# Substitutions in a minibinder against an Emticicia YceI-like protein

The target is a lipid/polyisoprenoid-binding YceI-like domain-containing protein from Emticicia, possibly a single domain of it.

Target sequence: MKKLPNILLILLMFPAIAFSQQDLTKLLADKSVSTITYAMKHPMHDWEAVCKDVNAILVYNKASKTIEQVAVSLKVQSFDSGNANRDSHGLEVLEALKYPKVTFVSTKIKAAAEMITVEGNLTFHGVTKPVTIIATREDFVNKLVFEGKFDVSLTDYKVERPSLFGLKTDDILNFKFRLIFKL

Starting binder, 67 residues: DEDDPWDHKGMSSREYQAKLDEQRRLYREELAKYGDPEEQLERLEQEELLEMFKANGGNYGFSVEEQ

The two are predicted to dock like this:
């Protein structure tokens, strides 16, 4: 059997590579329906704060329907607990003048069935650490929906835990999210 | 809300919040010189996210205009 000429093999490879790269697109999170919420516990009083101003982008392959990368940026001042003085105290505790944003960028994404496992770098309070976030993924005709949870240790991110009546909050900030991307 | 113990704790922090609000106001005022500030802010937010991709080796060649 004669080998294909090197010129013909090269030509066939170039068109296939070019078309594959054209399948990538960016999807923006729908701010009208997307939320990221944290919960904080204290012996005297628990609370939640909701961020609706979710700036997030997915790199999406339209042909394979795979998520190639994700980036998220949240303003600390966008978290709303329903109490303005509490929210202002949270800004001071997190040093939001110096560290105004919480950011995440993926480094590795694995998908299995309806689950997506996202490894990435979380920057919180000016400290960057690798984290793994697991989300469920539901595909609809006109949108993708991701839901999940993850925890952040305040002391791991060098946040001084606030005190009330001589008692400190729990160390763990519990995050939950529901992110929607229009297709 | 009157009985929320954290409400009292946040009183001095209102000055902290006021500094953040003033910074945001001045920034939006600056953006307004170059067009609709909401559109300019959305553009800058997307650019930030795209730069985060580049910093992690994920340069995909996207721009804000390619939506």
């Amino acid at each position: 059997m004669k080998k294909l000429p090197n010129i013909l093999l090269i030509l066939l490879m170039f068109p296939a590579i070019a078309f594959s790269q054209q399948d990538l697109t960016k999807l923006l999170a729908d701010k009208s329906v997307s939320t990221i919420t944290y919960a904080m516990k204290h012996p005297m009083h628990d609370w939640e704060a909701v961020c609706k101003d979710v700036n997030a982008i997915l790199v999406y392959n339209k042909a394979s329907k795979t998520i190639e990368q994700v980036a998220v940026s949240l303003k600390v001042q966008s978290f709303d607990s329903g109490n303005a003085n509490r929210d202002s105290h949270g800004l001071e505790v997190l040093e939001a003048l110096k560290y105004p944003k919480v950011t995440f960028v993926s480094t590795k994404i694995k998908a299995a069935a309806e689950m997506i496992t996202v490894e990435g770098n979380l920057t919180f309070h000016g400290v960057t650490k690798p984290v793994t976030i697991i989300a469920t993924r539901e595909d609809f005709v006109n949108k993708l929906v991701f839901e999940g949870k993850f925890d952040v240790s305040l002391t791991d991110y060098k946040v001084e835990r606030p005190s009330l009546f001589g008692l400190k909050t729990d160390d763990i900030l519990n995050f939950k999210f529901r992110l929607i991307f229009k297709l | 809300d009157e009985d929320d113990p954290w409400d009292h704790k946040g009183m001095s922090s209102r000055e902290y919040q006021a500094k953040l609000d003033e910074q945001r106001r001045l920034y939006r005022e600056e953006l307004a010189k170059y067009g609709d500030p909401e559109e300019q802010l959305e553009r800058l937010e997307q650019e930030e996210l795209l730069e985060m991709f580049k910093a992690n080796g994920g340069n995909y060649g996207f721009s804000v205009e390619e939506q």

The site spans a β-sheet face around target Ile57, Val59 and Ala71, a helical patch around Leu91 and Leu97, and a loop including Pro162 and Leu164. The binder's second helix and C-terminal loop cover the sheet, its first helix meets the helical patch, and its N-terminal loop sets Trp6 between that patch and the target loop.

All structures and changes in binding described here are computational predictions, not experimental observations. Each mutant is made from, and compared with, the best design so far. Substitutions are in the binder and carry forward only where stated.

## 1. L20Q

L20Q is predicted to be harmful. Leu20, in the first helix, rests against target Leu91, Ala96 and Leu97. The mutant cannot be placed reliably on the target, but a polar amide probably suits this nonpolar patch poorly.

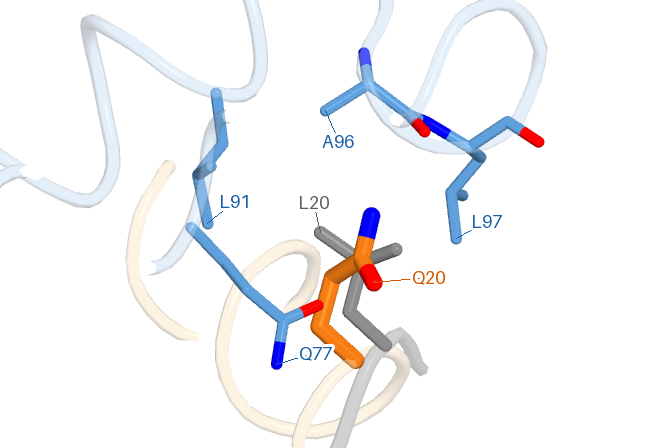
L20Q near target Leu91, Ala96 and Leu97, with the old side chain gray, the new one orange and target residues blue. Throughout, dashed lines are the polar contacts of just the one model drawn; the discussion ignores those that don't recur across predictions.

## 2. D7E, Q23A, M52L, F62I

Together, D7E, Q23A, M52L and F62I are expected to hurt. Beforehand, binder Asp7 hydrogen-bonds to target Asn83 and Asn85, Gln23 grazes target Leu97, and Met52 and Phe62 lie on the sheet. Altered side-chain shapes may spoil the fit, but no dependable complex emerges and no substitution can be singled out.

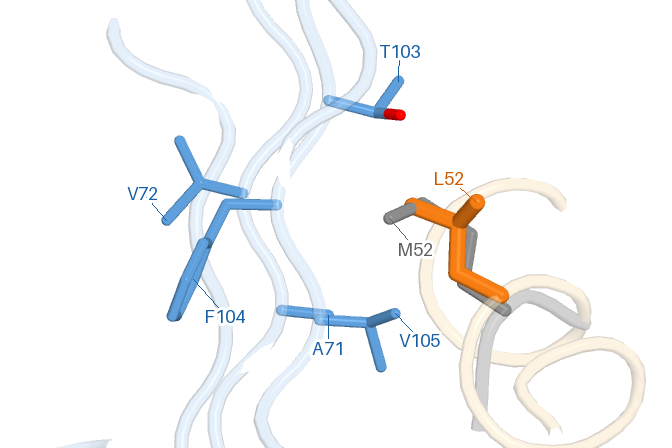
M52L beside target Ala71, Thr103 and Val105.

## 3. D4E, Y16K, L49F, F53Y

The combination of D4E, Y16K, L49F and F53Y is predicted to be strongly deleterious. In the starting binder, Asp4 pairs with target Arg86, Tyr16 spreads over the helical patch, and Leu49 and Phe53 flank target Ile57. Losing a ring from the first helix while adding bulk against the sheet could disturb both surfaces, although the mutant's binding mode is unresolved.

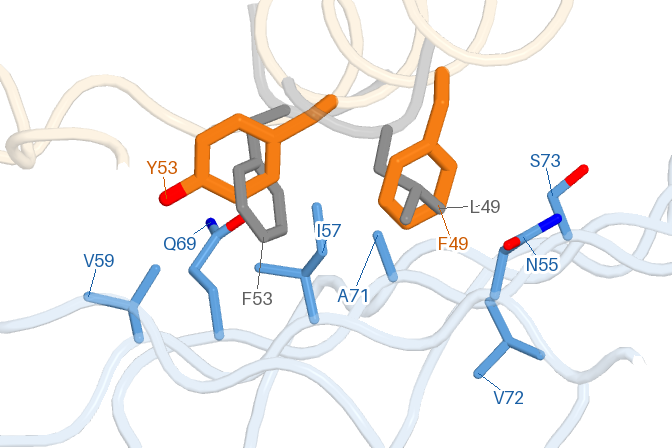
L49F and F53Y with target Ile57, Val59 and Ala71.

## 4. L20G

L20G makes the design less likely to bind, by the model, and leaves its placement uncertain. Glycine removes the side chain that covers target Leu91, Ala96 and Leu97, and may also loosen the helix. Taken with L20Q, this suggests a need for nonpolar bulk here.

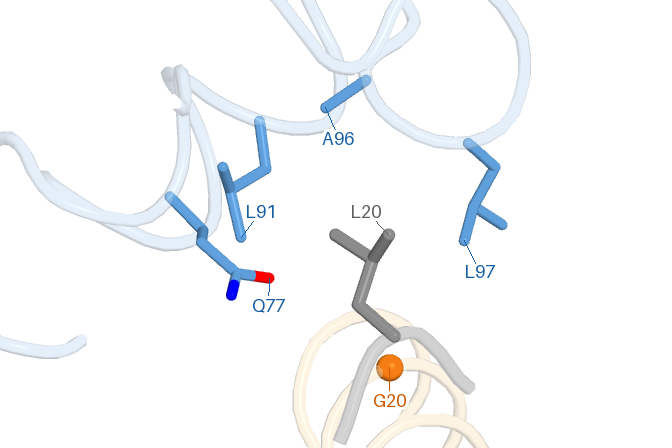
L20G with target Gln77, Leu91, Ala96 and Leu97.

## 5. E45N

E45N is predicted to be highly beneficial and is carried forward. Glu45, in the second helix, forms salt bridges with target Lys31 and Lys75 but also lies near the negative charge of target Asp53. The shorter, neutral asparagine gives up both bridges and hydrogen-bonds to target Asn55. Relief from repulsion, together with this bond, plausibly outweighs the loss.

Elsewhere, binder Gln17 gains a hydrogen bond to target Ser88, while the N-terminal loop loses contacts with target Asn85 and Phe165.

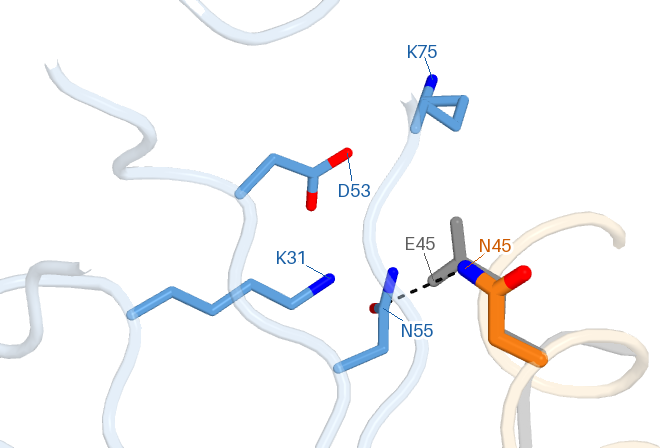
E45N among target Lys31, Asp53, Asn55 and Lys75.

## 6. K19Y, E42R, F53L, F62Y

K19Y, E42R, F53L and F62Y are jointly expected to hurt badly. Before substitution, binder Lys19 leans on target Leu97, Glu42 brushes target Leu28, and both phenylalanines touch target Val59. Leucine may cover less of the sheet than Phe53 does, but without a reliable complex the cause stays open.

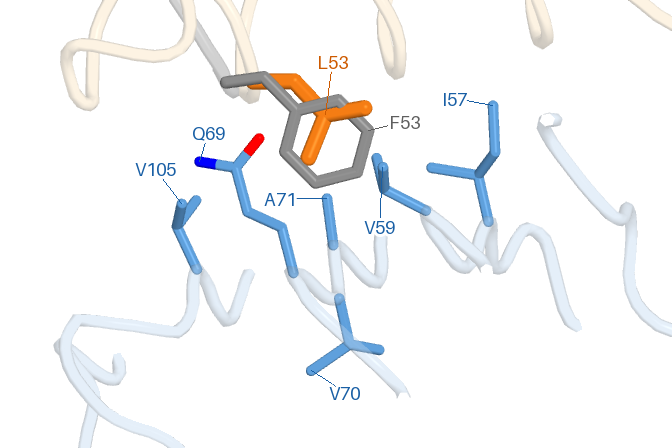
F53L against target Ile57, Val59, Gln69 and Ala71.

## 7. N56A

N56A is predicted to be neutral, so the best design so far is unchanged. Asn56, late in the second helix, hydrogen-bonds to target Gln69 and Asn121 and touches target Val105. Alanine keeps only the Val105 contact, which suggests that those bonds add little net benefit.

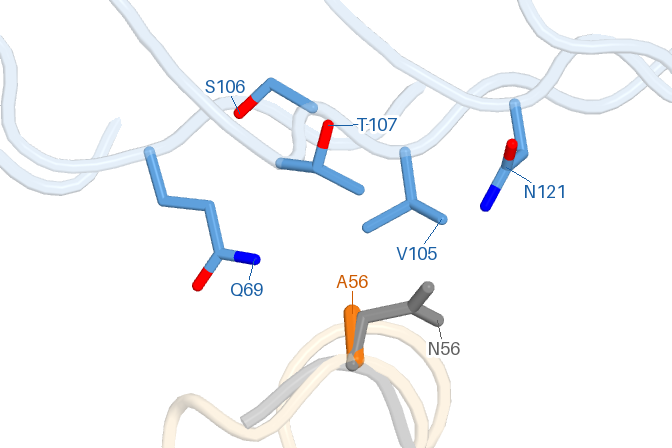
N56A near target Gln69, Val105 and Asn121.

## 8. H8R, R24M, L41A, F62L

The set H8R, R24M, L41A and F62L is predicted to be deleterious. In the C-terminal loop, Leu62 loses the contacts that phenylalanine makes with target Leu24, Thr25, Lys26 and Val59. Binder Met24 trades a hydrogen bond to target Gln77 for contact with target Lys75, Arg8 only skims the surface, and position 41 stays clear of it. Either loss could contribute, but neither is isolated.

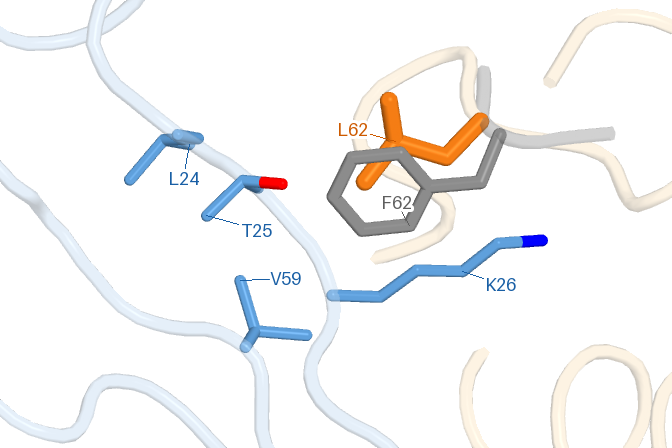
F62L with target Leu24, Thr25, Lys26 and Val59.

## 9. Y16I, Q46M, F53V, E66G

With Y16I, Q46M, F53V and E66G, the model finds binding much less likely. Binder Tyr16 normally hydrogen-bonds to the backbone of target Ala96 and Leu97, and Gln46 to target Lys26, which Glu66 scarcely reaches. The mutant has no trustworthy placement. Plausibly, isoleucine and valine cover less surface than the rings they replace, and their β-branching suits helices poorly.

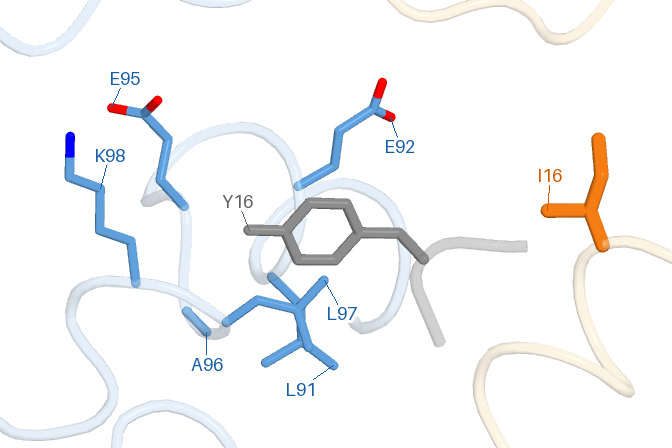
Y16I, with the mutant laid onto the earlier design's pose, near target Leu91, Glu92, Ala96 and Leu97.

## 10. D4E, L41E, N56A, E66D

D4E, L41E, N56A and E66D are together expected to help, and all four join E45N in the best design so far. Binder Asp4 has no stable contact in the preceding design, whereas the longer Glu4 forms a salt bridge with target Arg86 and a backbone hydrogen bond to target Asn85. Its loop neighbors Pro5, Trp6 and Asp7 also gain contacts.

Binder Glu41 and Asp66 only brush target lysines, and Ala56, neutral alone, still touches target Val105. A better-seated N-terminal loop is a reasonable explanation, although no mutant isolates D4E.

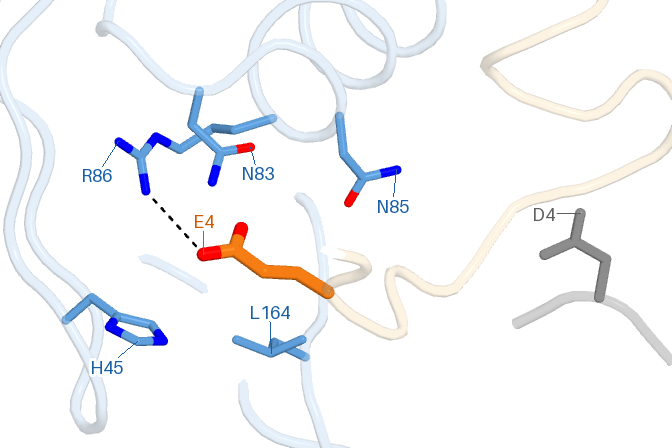
D4E, with the old binder laid onto the new pose, near target Asn83, Asn85 and Arg86.

## 11. L49S

L49S is predicted to be harmful. From the second helix, Leu49 spans two target strands, Asn55 to Ile57 and Ala71 to Ser73. The small, polar serine reaches only target Ile57, and neighboring binder Glu48 and Leu50 also lose packing. Leucine therefore appears to seat this stretch of helix on the sheet.

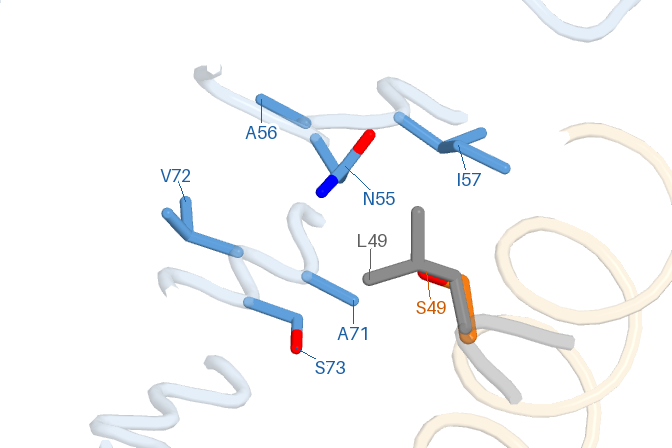
L49S over target Asn55, Ile57, Ala71 and Ser73.

## 12. P5N, F53M, G61N, F62L

As a group, P5N, F53M, G61N and F62L are predicted to be harmless, though no improvement. Binder Met53 retains the sheet contacts of phenylalanine, and both it and Asn61 add backbone hydrogen bonds. Meanwhile Asn5 loses target Leu164, Leu62 keeps only target Val59, and Glu4 loses its salt bridge. The gains and losses may cancel.

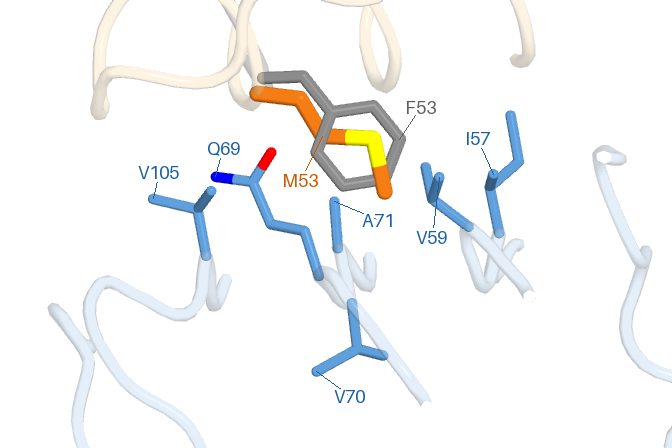
F53M with target Ile57, Val59, Gln69 and Ala71.

## 13. E2Q

E2Q is expected to make little difference. Glu2, near the binder's N-terminus, makes only glancing contact with target Asn83, and glutamine has no lasting partner. The charge at this peripheral position seems dispensable.

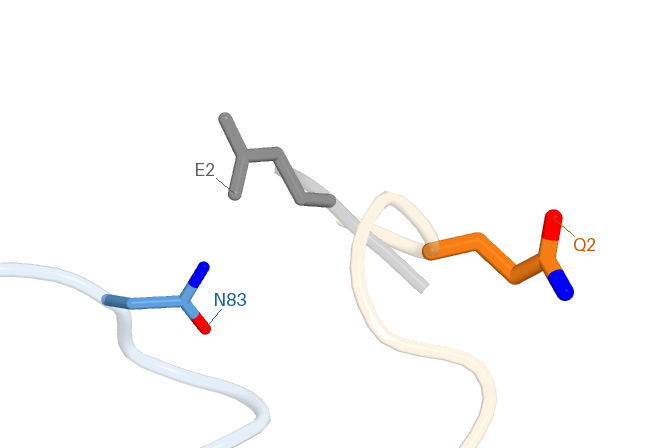
E2Q and target Asn83.

## 14. F53M

On its own, F53M is predicted to be neutral. Methionine meets target Ile57, Val59, Gln69, Val70 and Ala71 just as phenylalanine does, although binder Met52 loses target Ala71. A long, flexible nonpolar side chain can apparently stand in for the ring.

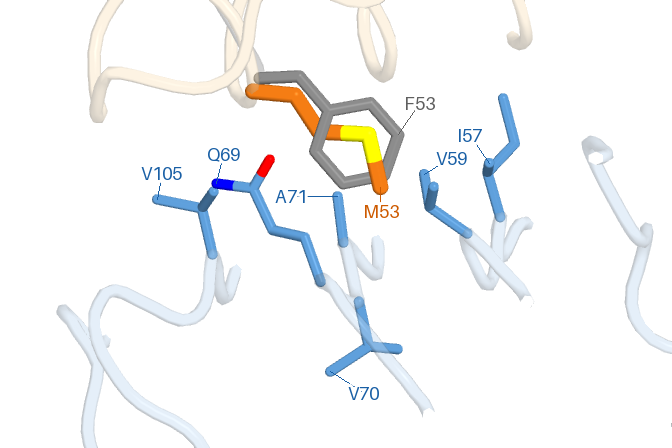
F53M against target Ile57, Val59, Val70 and Ala71.

## 15. Q17K, N45D, F53M, F62L

The mutant carrying Q17K, N45D, F53M and F62L is about as likely to bind as the best design so far, by the model. Binder Lys17 lies along target Ser88 and Leu91 in place of a hydrogen bond, Met53 preserves the sheet contacts, and Leu62 keeps some. Asp45 exchanges the hydrogen bond to target Asn55 for a salt bridge with target Lys101, so a short acid seems tolerable in this setting.

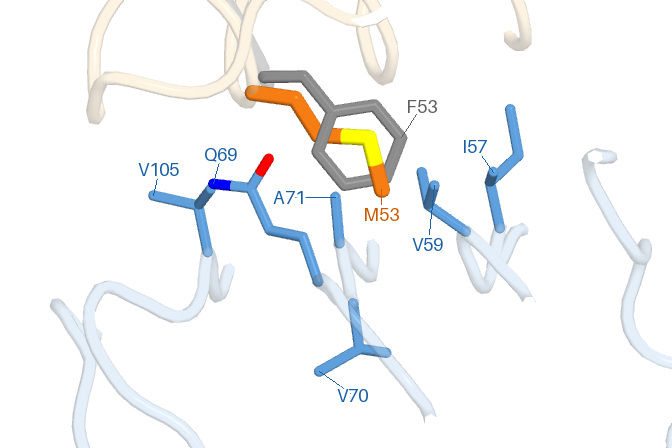
F53M beside target Val59, Gln69 and Val105.

## 16. F62W

F62W is expected neither to help nor to hurt. Tryptophan covers the same target residues as phenylalanine: Leu24, Thr25, Lys26 and Val59. This loop position seems to have room for a larger ring without profiting from it.

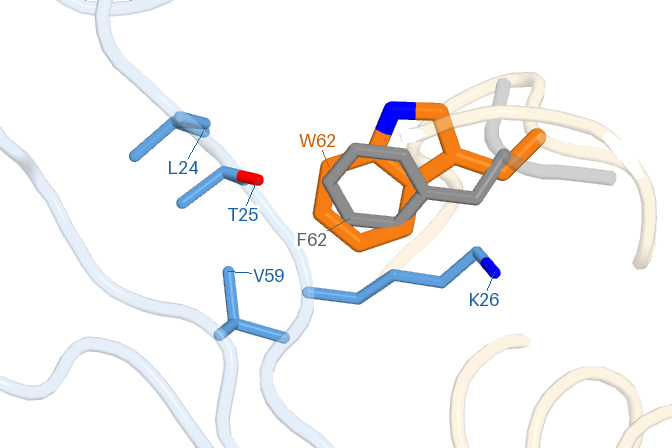
F62W with target Leu24, Thr25, Lys26 and Val59.

## 17. D7H, Q23W, Q46Y, L49A

Combining D7H, Q23W, Q46Y and L49A is predicted to be very harmful. Beforehand, binder Asp7 makes backbone hydrogen bonds with target His89 and Ser163, Gln23 is peripheral, and Gln46 bonds to target Lys26. No credible complex results. Trimming Leu49 probably costs sheet packing, as in L49S, but the three bulkier replacements may also contribute.

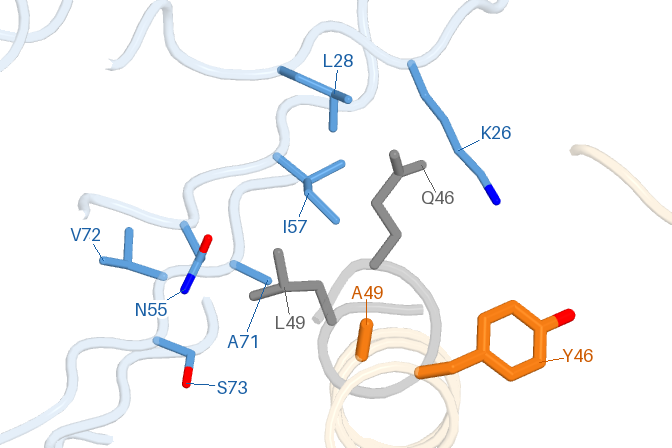
L49A and Q46Y near target Lys26, Leu28, Ile57 and Ala71.

## 18. P5E, Q23R, N45D, F62L

P5E, Q23R, N45D and F62L are collectively predicted to be strongly deleterious. Binder Glu5 loses proline's contact with target Leu164, Leu62 retains only target Val59, and the salt bridges to target Arg86 and Lys31 disappear. Yet Arg23 gains a hydrogen bond to the backbone of target Leu97, and Asp45 keeps the bond to target Asn55. Mutant 12 tolerates similar losses, so the contacts do not explain the size of this effect.

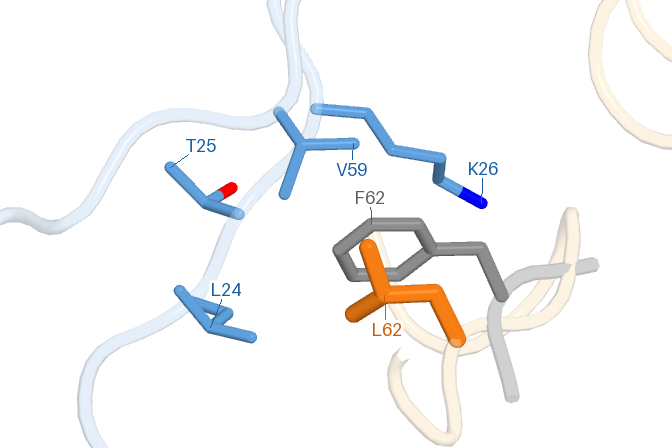
F62L beside target Leu24, Thr25, Lys26 and Val59.

## The best design and what the target favors

Mutant 10, carrying D4E, L41E, E45N, N56A and E66D, is the best overall. Its interface is confidently modelled, and it is predicted to be far more likely to bind than the starting design.

Final sequence: DEDEPWDHKGMSSREYQAKLDEQRRLYREELAKYGDPEEQEERLNQEELLEMFKAAGGNYGFSVEDQ

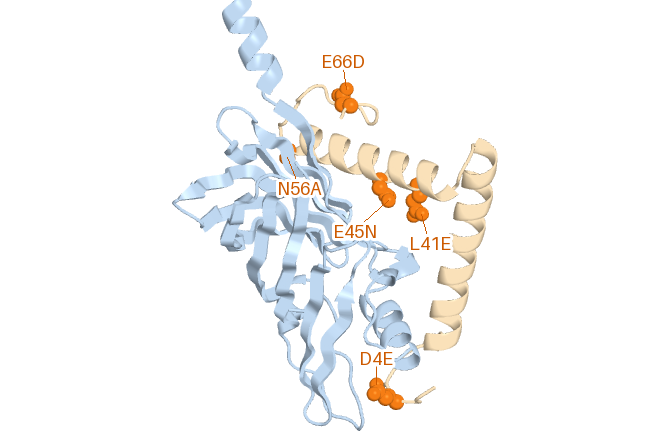
The final complex, with the target pale blue, the binder pale orange and side chains that differ from the start as orange spheres.

The predictions favor nonpolar coverage of both main surfaces, with binder Leu20 on the helical patch, Leu49 on the sheet, and phenylalanine or methionine beside it at position 53. Phenylalanine and tryptophan serve about equally at 62, where leucine makes less contact but is sometimes tolerated. Binder Trp6 and Tyr16 also make broad contacts, although neither is tested alone.

Among polar positions, the clearest predicted preference is for asparagine over glutamate at binder position 45, near target Asp53 and Asn55. Binder Glu4, paired with target Arg86, belongs to a favorable combination, and alanine suffices at 56. The predictions argue against a long acid at 45, against small or polar replacements for Leu20 and Leu49, and, less specifically, against changing several of the main helical contacts at once.